Interviewer: One tyrosine of the target, flagellar protein FliT from Cohnella candidum, meets two helices of this minibinder at once.

The target sequence is: MIRSDVSVHDAFRRMIETSEAILELDLEEEEDAERLGALQARQVALRVHIERAWSSAYRNDPEIHALTEKAYESERQVNDRLKAARQMFSNHLSKIQVGSRMKNAYHHEYSQAEGYFFDRKK

The binder starts as: MDDDDDDKEEYMAAMLAVLSYLVDKFDKFSEKLDEIKEKIDDDDDDDDDDDFDEYLDAQLEIIQSRATEFFIEALSKL

Modelled complex:
């Protein structure tokens, strides 16, 4: 919840700060995944505040123009970090699933040879 | 069997789904913003009041959509 006396300028600055906080998270840590949710909920509250406080007078404010560009750039950086994390989780999950299948195959077949088979990406 | 593997697999799968959802939504909106920005930055860059307002609205909409709809929806799947 954002107080009604927060300016649109401050709301955009807080969005930028929130994006920067997301960039500092380690998404392999479950506590940081919960913090990602809290930070995105803060972005939701900030958006609602900006929508309520927005007026056409802000179109001529060069500081608002700069803040919006910075907010978008910060969101692009967040998206790039999330893409890297997505790739990292995909790679880890693939290795776990391959390991489980290899373990089951060896358990059933009583393994004879292995070590060449683990790179099976689709 | 390693007990950590089952918990890690569930966590990684949940995070992969959330991250995929967030990235896909941002990429789609970002493509629209890039199209609008290319229109604004075209050779005729002499009157950008209305075009800049459209660009500003699109930037705001992308930020708002990512922080609002897909994150809330994606979290409900965890």
């Amino acid at each position: 919840m954002i107080r009604s006396d927060v300016s649109v300028h401050d709301a955009f600055r807080r969005m930028i700060e929130t994006s920067e906080a997301i960039l500092e998270l380690d998404l392999e840590e479950e506590e940081d995944a919960e913090r990602l949710g809290a930070l995105q909920a803060r972005q939701v509250a900030l958006r609602v505040h900006i929508e309520r406080a927005w007026s056409s007078a802000y179109r001529n404010d060069p500081e608002i123009h700069a803040l919006t560009e910075k907010a978008y750039e910060s969101e692009r950086q967040v998206n790039d970090r999330l893409k890297a994390a997505r790739q990292m989780f995909s790679n880890h999950l693939s290795k776990i699933q391959v390991g489980s299948r290899m373990k089951n195959a060896y358990h059933h077949e009583y393994s004879q040879a292995e070590g060449y088979f683990f790179d099976r990406k689709k | 069997m390693d007990d950590d593997d089952d918990d890690k697999e569930e966590y990684m799968a949940a995070m992969l789904a959330v991250l995929s959802y967030l990235v896909d939504k941002f990429d789609k909106f970002s493509e629209k913003l890039d199209e609008i920005k290319e229109k604004i930055d075209d050779d005729d860059d002499d009157d950008d009041d209305d075009d800049f307002d459209e660009y500003l609205d699109a930037q705001l909409e992308i930020i708002q959509s990512r922080a609002t709809e897909f994150f809330i929806e994606a979290l409900s799947k965890l």

How do they fit together?

Designer: That tyrosine is Tyr72. Binder helix 1 runs from there past target Phe89, helix 2 reaches target Trp54 and Arg59, and helix 3 lies near target Gln40. All structures and binding effects here are computed predictions, not measurements.

Interviewer: The first round combines S20H and L33A in helix 1 with R66S and A67S in helix 3. What happens?

Designer: Leu33 rests on target Tyr72, and Arg66 forms a salt bridge with target Glu75. Ser20 grazes target Arg86, and Ala67 target Gln40 and Val44. The predicted effect is negative. No reliable pose emerges, and no single replacement can be blamed.

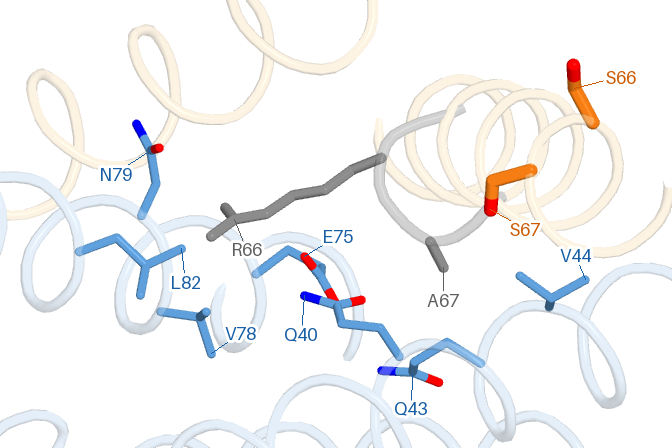
R66S and A67S overlaid on the earlier pose near target Gln40, Val44 and Glu75, with old side chains gray, new ones orange and target residues blue. In every panel, a dashed line is a polar contact in that particular model; the text follows the consensus of the predictions, so the two can differ.

Interviewer: What about L33I and R66Q, at those same Tyr72 and Glu75 contacts?

Designer: Predicted affinity is essentially unchanged. Isoleucine still meets the tyrosine, while glutamine has no lasting partner, suggesting the salt bridge is dispensable. The start remains the working design.

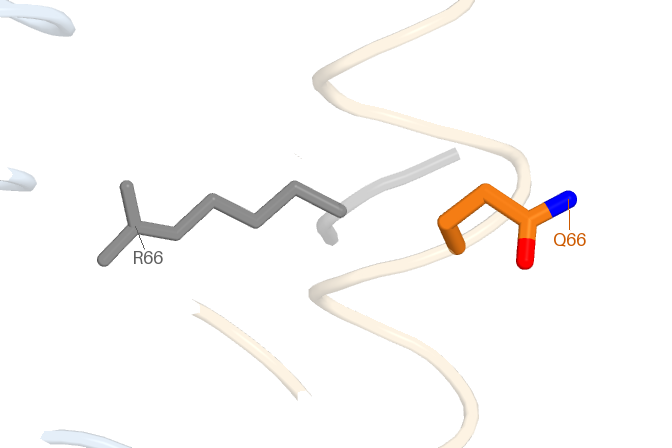
R66Q, with the old binder overlaid on the new pose.

Interviewer: And Y11F, E35A, F52E and F71L together?

Designer: In helix 1, Tyr11 hydrogen-bonds to the target's Leu27 backbone, and Glu35 is unengaged. Phe52 in helix 2 touches target His65, and Phe71 in helix 3 covers target Leu36, Gly37 and Gln40. The variant scores level with the working design and is set aside. The Leu27 bond and His65 contact disappear, but binder Leu75 reaches Gly37, perhaps compensating.

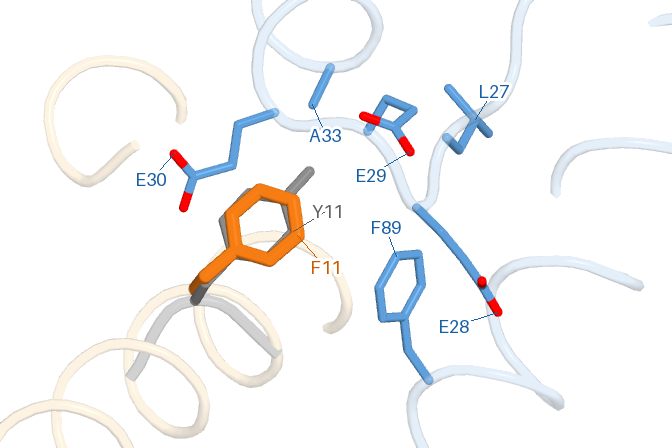
Y11F beside target Leu27, Glu30, Ala33 and Phe89.

Interviewer: How do K8V and S30N fare in helix 1?

Designer: Lys8 has no regular partner, and Ser30 hydrogen-bonds to target Tyr72. The pair is expected to reduce affinity. Asn30 keeps the bond and Val8 brushes target Ile96, but binder Phe26 leaves Tyr72 as binder Tyr55 arrives, and a bond to target Arg47 goes. That rearrangement may be the cost.

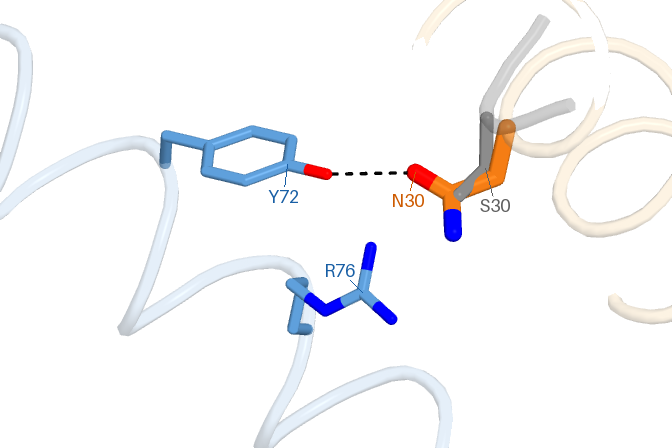
S30N beside target Tyr72 and Arg76.

Interviewer: What does V23Y do alone?

Designer: Val23, in helix 1, sits among target Leu82, Lys83 and Arg86. The predicted effect is strongly negative. The binder's placement becomes uncertain, possibly because the ring cannot fit there.

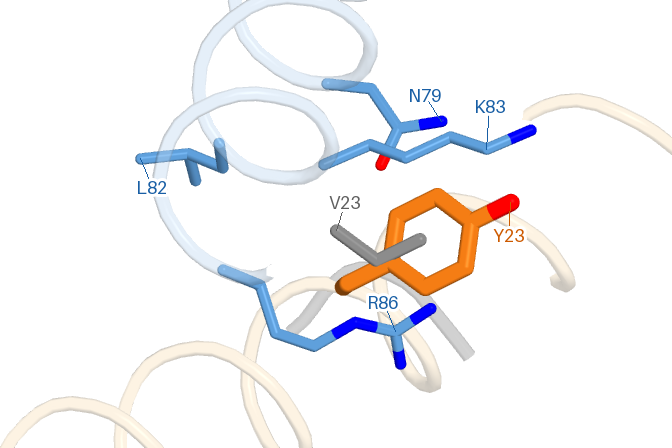
V23Y among target Leu82, Lys83 and Arg86.

Interviewer: And M15K with F52P?

Designer: Binder Met15, in helix 1, lies against target Ala33 and Phe89, and Phe52 against target His65. This scores below the working design, without a dependable pose. A charge in a nonpolar patch or a proline in a helix could each be responsible.

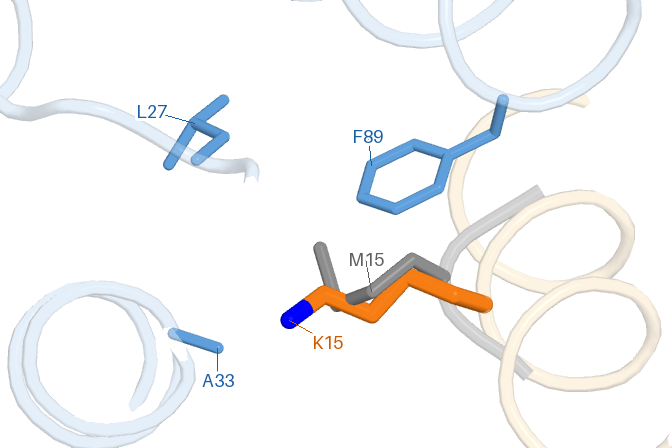
M15K near target Leu27, Ala33 and Phe89.

Interviewer: What about V23A?

Designer: It trims the valine touching target Leu82, Lys83 and Arg86, and is expected to reduce affinity sharply. No trustworthy pose results. Since tyrosine also loses, the space probably calls for something close to valine's size.

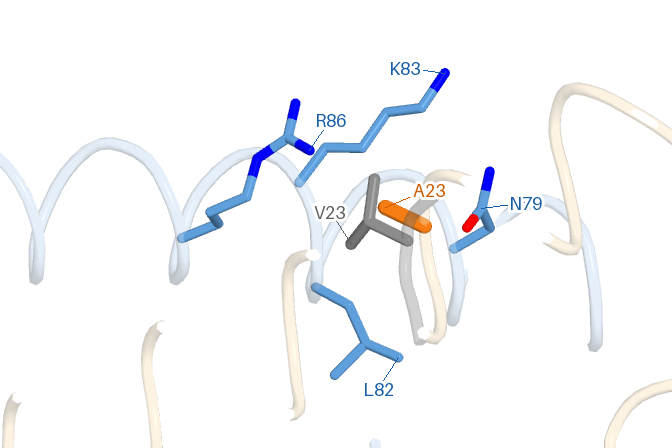
V23A among target Leu82, Lys83 and Arg86.

Interviewer: How does R66N compare?

Designer: Besides pairing with target Glu75, Arg66 leans on target Val78 and Asn79. The variant scores far below the working design and cannot be placed reliably. Glutamine was tolerated alongside L33I, so lost charge seems an insufficient explanation. Asparagine's poorer fit to a helix may matter.

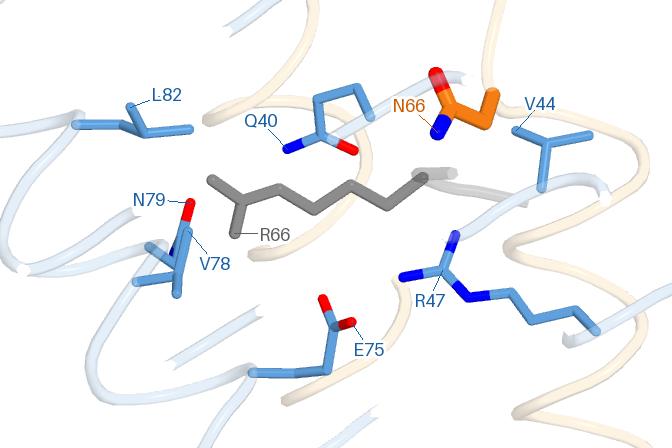
R66N near target Glu75, Val78 and Asn79.

Interviewer: Next come V23Q and T68Q. What follows?

Designer: Val23 has its niche by target Leu82, while Thr68 in helix 3 makes no consistent contact. The predicted effect is strongly negative, with the pose unresolved. A longer, polar residue at position 23 plausibly fits badly, though T68Q may contribute.

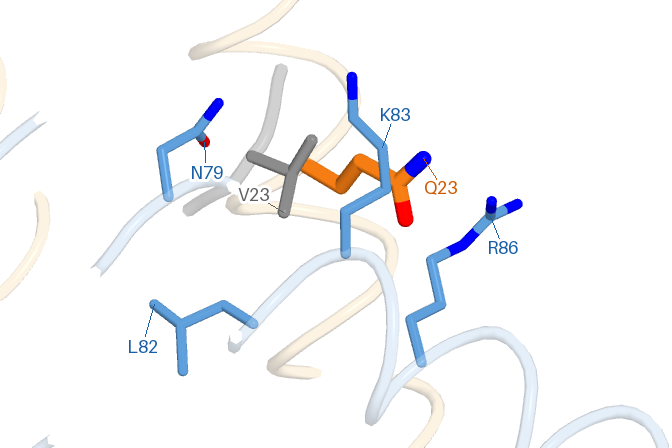
V23Q among target Leu82, Lys83 and Arg86.

Interviewer: And M15A by itself?

Designer: Shortening the methionine that meets target Ala33 and Phe89 is expected to reduce affinity greatly. There is no firm pose to inspect, but alanine probably leaves that nonpolar patch unfilled.

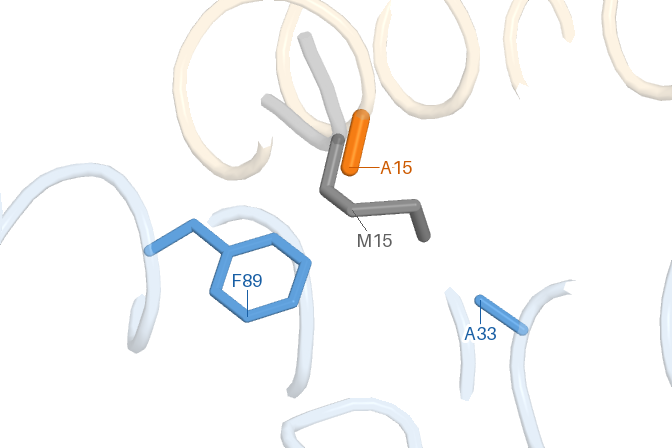
M15A facing target Ala33 and Phe89.

Interviewer: What of D53A and Y55R in helix 2?

Designer: Asp53 forms a salt bridge with target Arg59, and Tyr55 skims target Glu69. Together the replacements score far below the working design, and the binding geometry is unclear. Removing an acid while adding a base may suit the Arg59 region poorly.

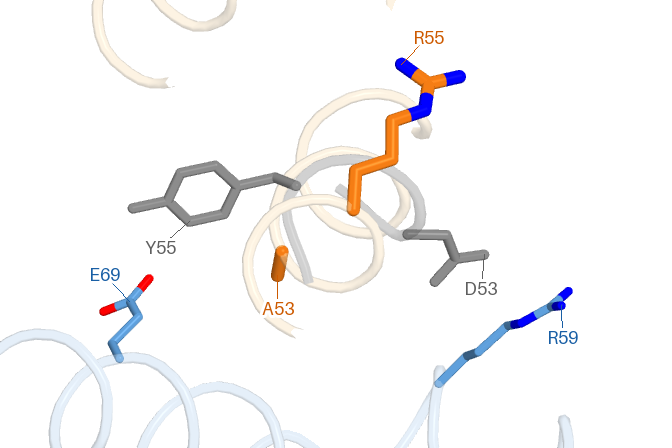
D53A and Y55R overlaid on the earlier pose, with target Arg59 and Glu69.

Interviewer: What of S20T and Y55F?

Designer: Ser20 and Tyr55 only graze target Arg86 and Glu69, respectively. The predicted effect is positive, so both replacements enter the working design. Thr20 still grazes Arg86 and Phe55 has no stable partner, leaving the gain unexplained by contacts.

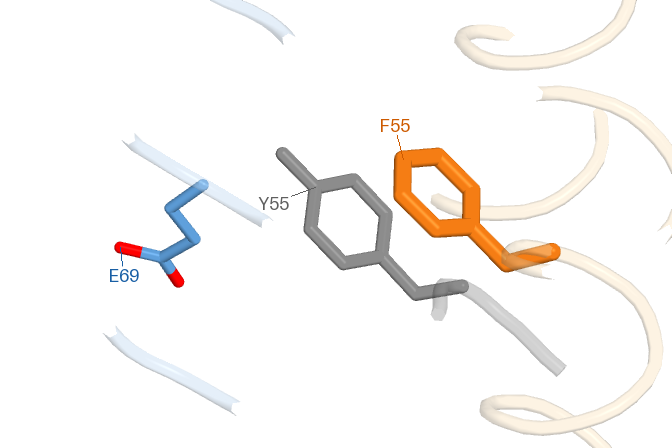
Y55F near target Glu69.

Interviewer: How does Q59Y fare on that background?

Designer: Binder Gln59, in helix 2, touches target Tyr72. The replacement is expected to enhance affinity and is kept. The ring retains Tyr72 and adds target Met15 and Ala71, probably filling nonpolar space better. Elsewhere, gains include a salt bridge from binder Asp50 to target Arg59.

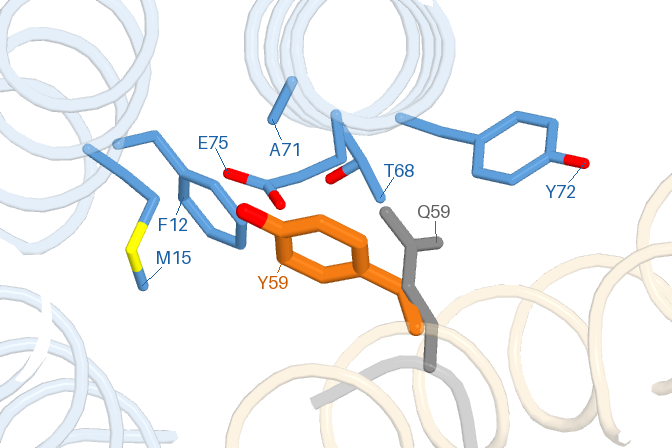
Q59Y among target Met15, Ala71 and Tyr72.

Interviewer: And E9D with L56N?

Designer: Glu9 in helix 1 touches target Ile96, and Leu56 in helix 2 nestles against target Phe12 and Trp54. The pair scores below the working design. Asp9 hardly reaches the target, while Asn56 keeps Trp54 but trades Phe12 for a hydrogen bond to target Thr68. That bond may not repay the lost packing and the Asp50 salt bridge, which also goes.

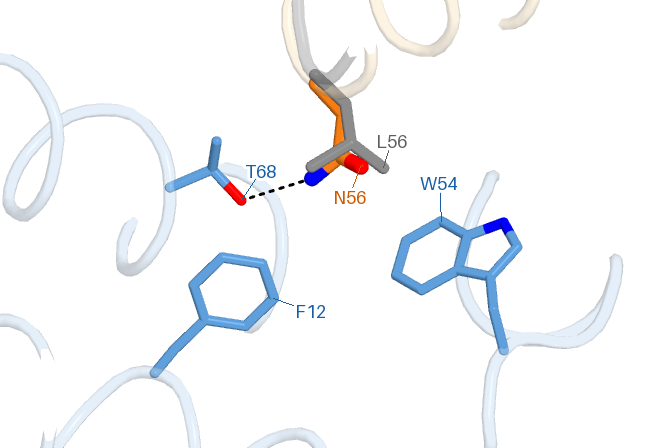
L56N beside target Phe12, Trp54 and Thr68.

Interviewer: This round combines D41K, I62L, I63N and R66Q. What happens?

Designer: Asp41 in helix 1 sits near the like-charged target Glu69. In the loop, Ile62 brushes target Tyr72, and Ile63 contacts a target patch including Met15, Val44 and Arg47. Arg66 pairs with target Glu75. The combination scores above the working design and replaces it.

The pose shifts: Leu62 meets Arg47, Asn63 touches Val44, and Lys41 and Gln66 have no lasting partners. Binder Phe29 and Ser30 engage Tyr72, and binder Tyr59 gains a backbone hydrogen bond with Arg47, though some other contacts go. Relieved repulsion or the new seating could explain it, but no replacement is isolated.

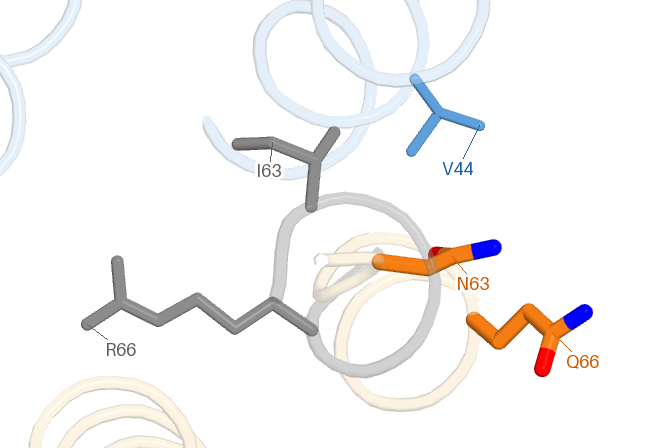
I63N and R66Q with target Val44, the old binder overlaid on the new pose.

Interviewer: What does D27E do?

Designer: Asp27 in helix 1 hydrogen-bonds to target Asn79 and pairs with target Lys83. The predicted effect is about neutral, so aspartate stays. Glutamate keeps only the salt bridge, which may be enough.

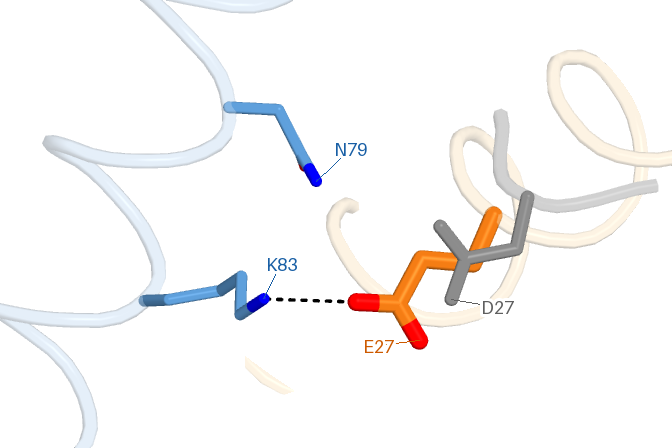
D27E beside target Asn79 and Lys83.

Interviewer: And F52L?

Designer: Phe52 now lies among target Trp54, Arg59, Ile64, His65 and Thr68. Leucine is expected to reduce affinity. It keeps only His65, suggesting the ring fills this pocket better. F52E was tolerated in an earlier combination, perhaps because the ring then touched only His65.

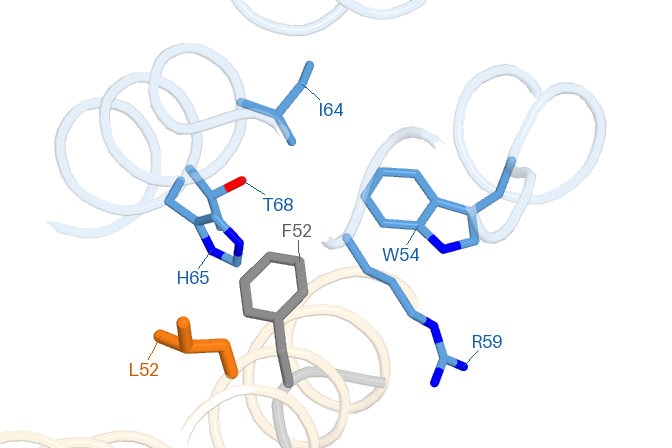
F52L among target Trp54, Arg59, Ile64, His65 and Thr68.

Interviewer: Which design comes out best?

Designer: The one carrying S20T, D41K, Y55F, Q59Y, I62L, I63N and R66Q. It scores far above the start, with a confidently predicted interface.

Its sequence is: MDDDDDDKEEYMAAMLAVLTYLVDKFDKFSEKLDEIKEKIKDDDDDDDDDDFDEFLDAYLELNQSQATEFFIEALSKL

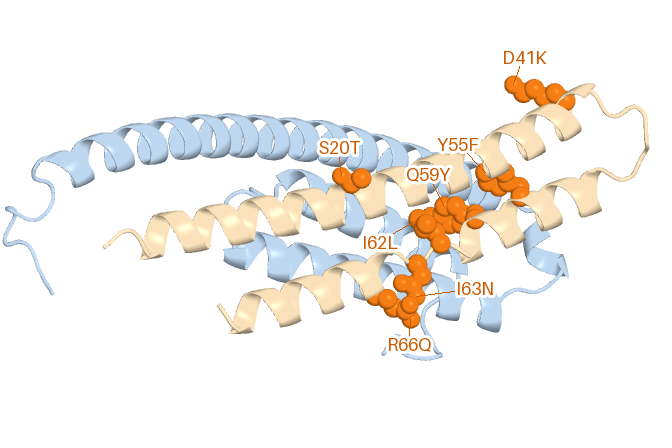
The final complex, target pale blue and binder pale orange, with side chains that differ from the start as orange spheres.

Interviewer: So what does this target want from a binder?

Designer: The predictions favor a closely fitted nonpolar face on helix 1, with a long side chain like Met15 against target Ala33 and Phe89, and compact Val23 beside target Leu82. On helix 2 they favor aromatic Phe52 and hydrophobic Leu56 by target Trp54, and Tyr59 by target Tyr72. Acids at binder positions 27 and 53 pair with target Lys83 and Arg59, although the evidence for positions 53 and 56 comes from combined replacements.

They argue against shrinking binder Met15 or Phe52, giving position 23 a much larger, smaller or polar side chain, and possibly leaving an acid near target Glu69. Binder position 66 can apparently give up its salt bridge for glutamine, but asparagine there is best avoided.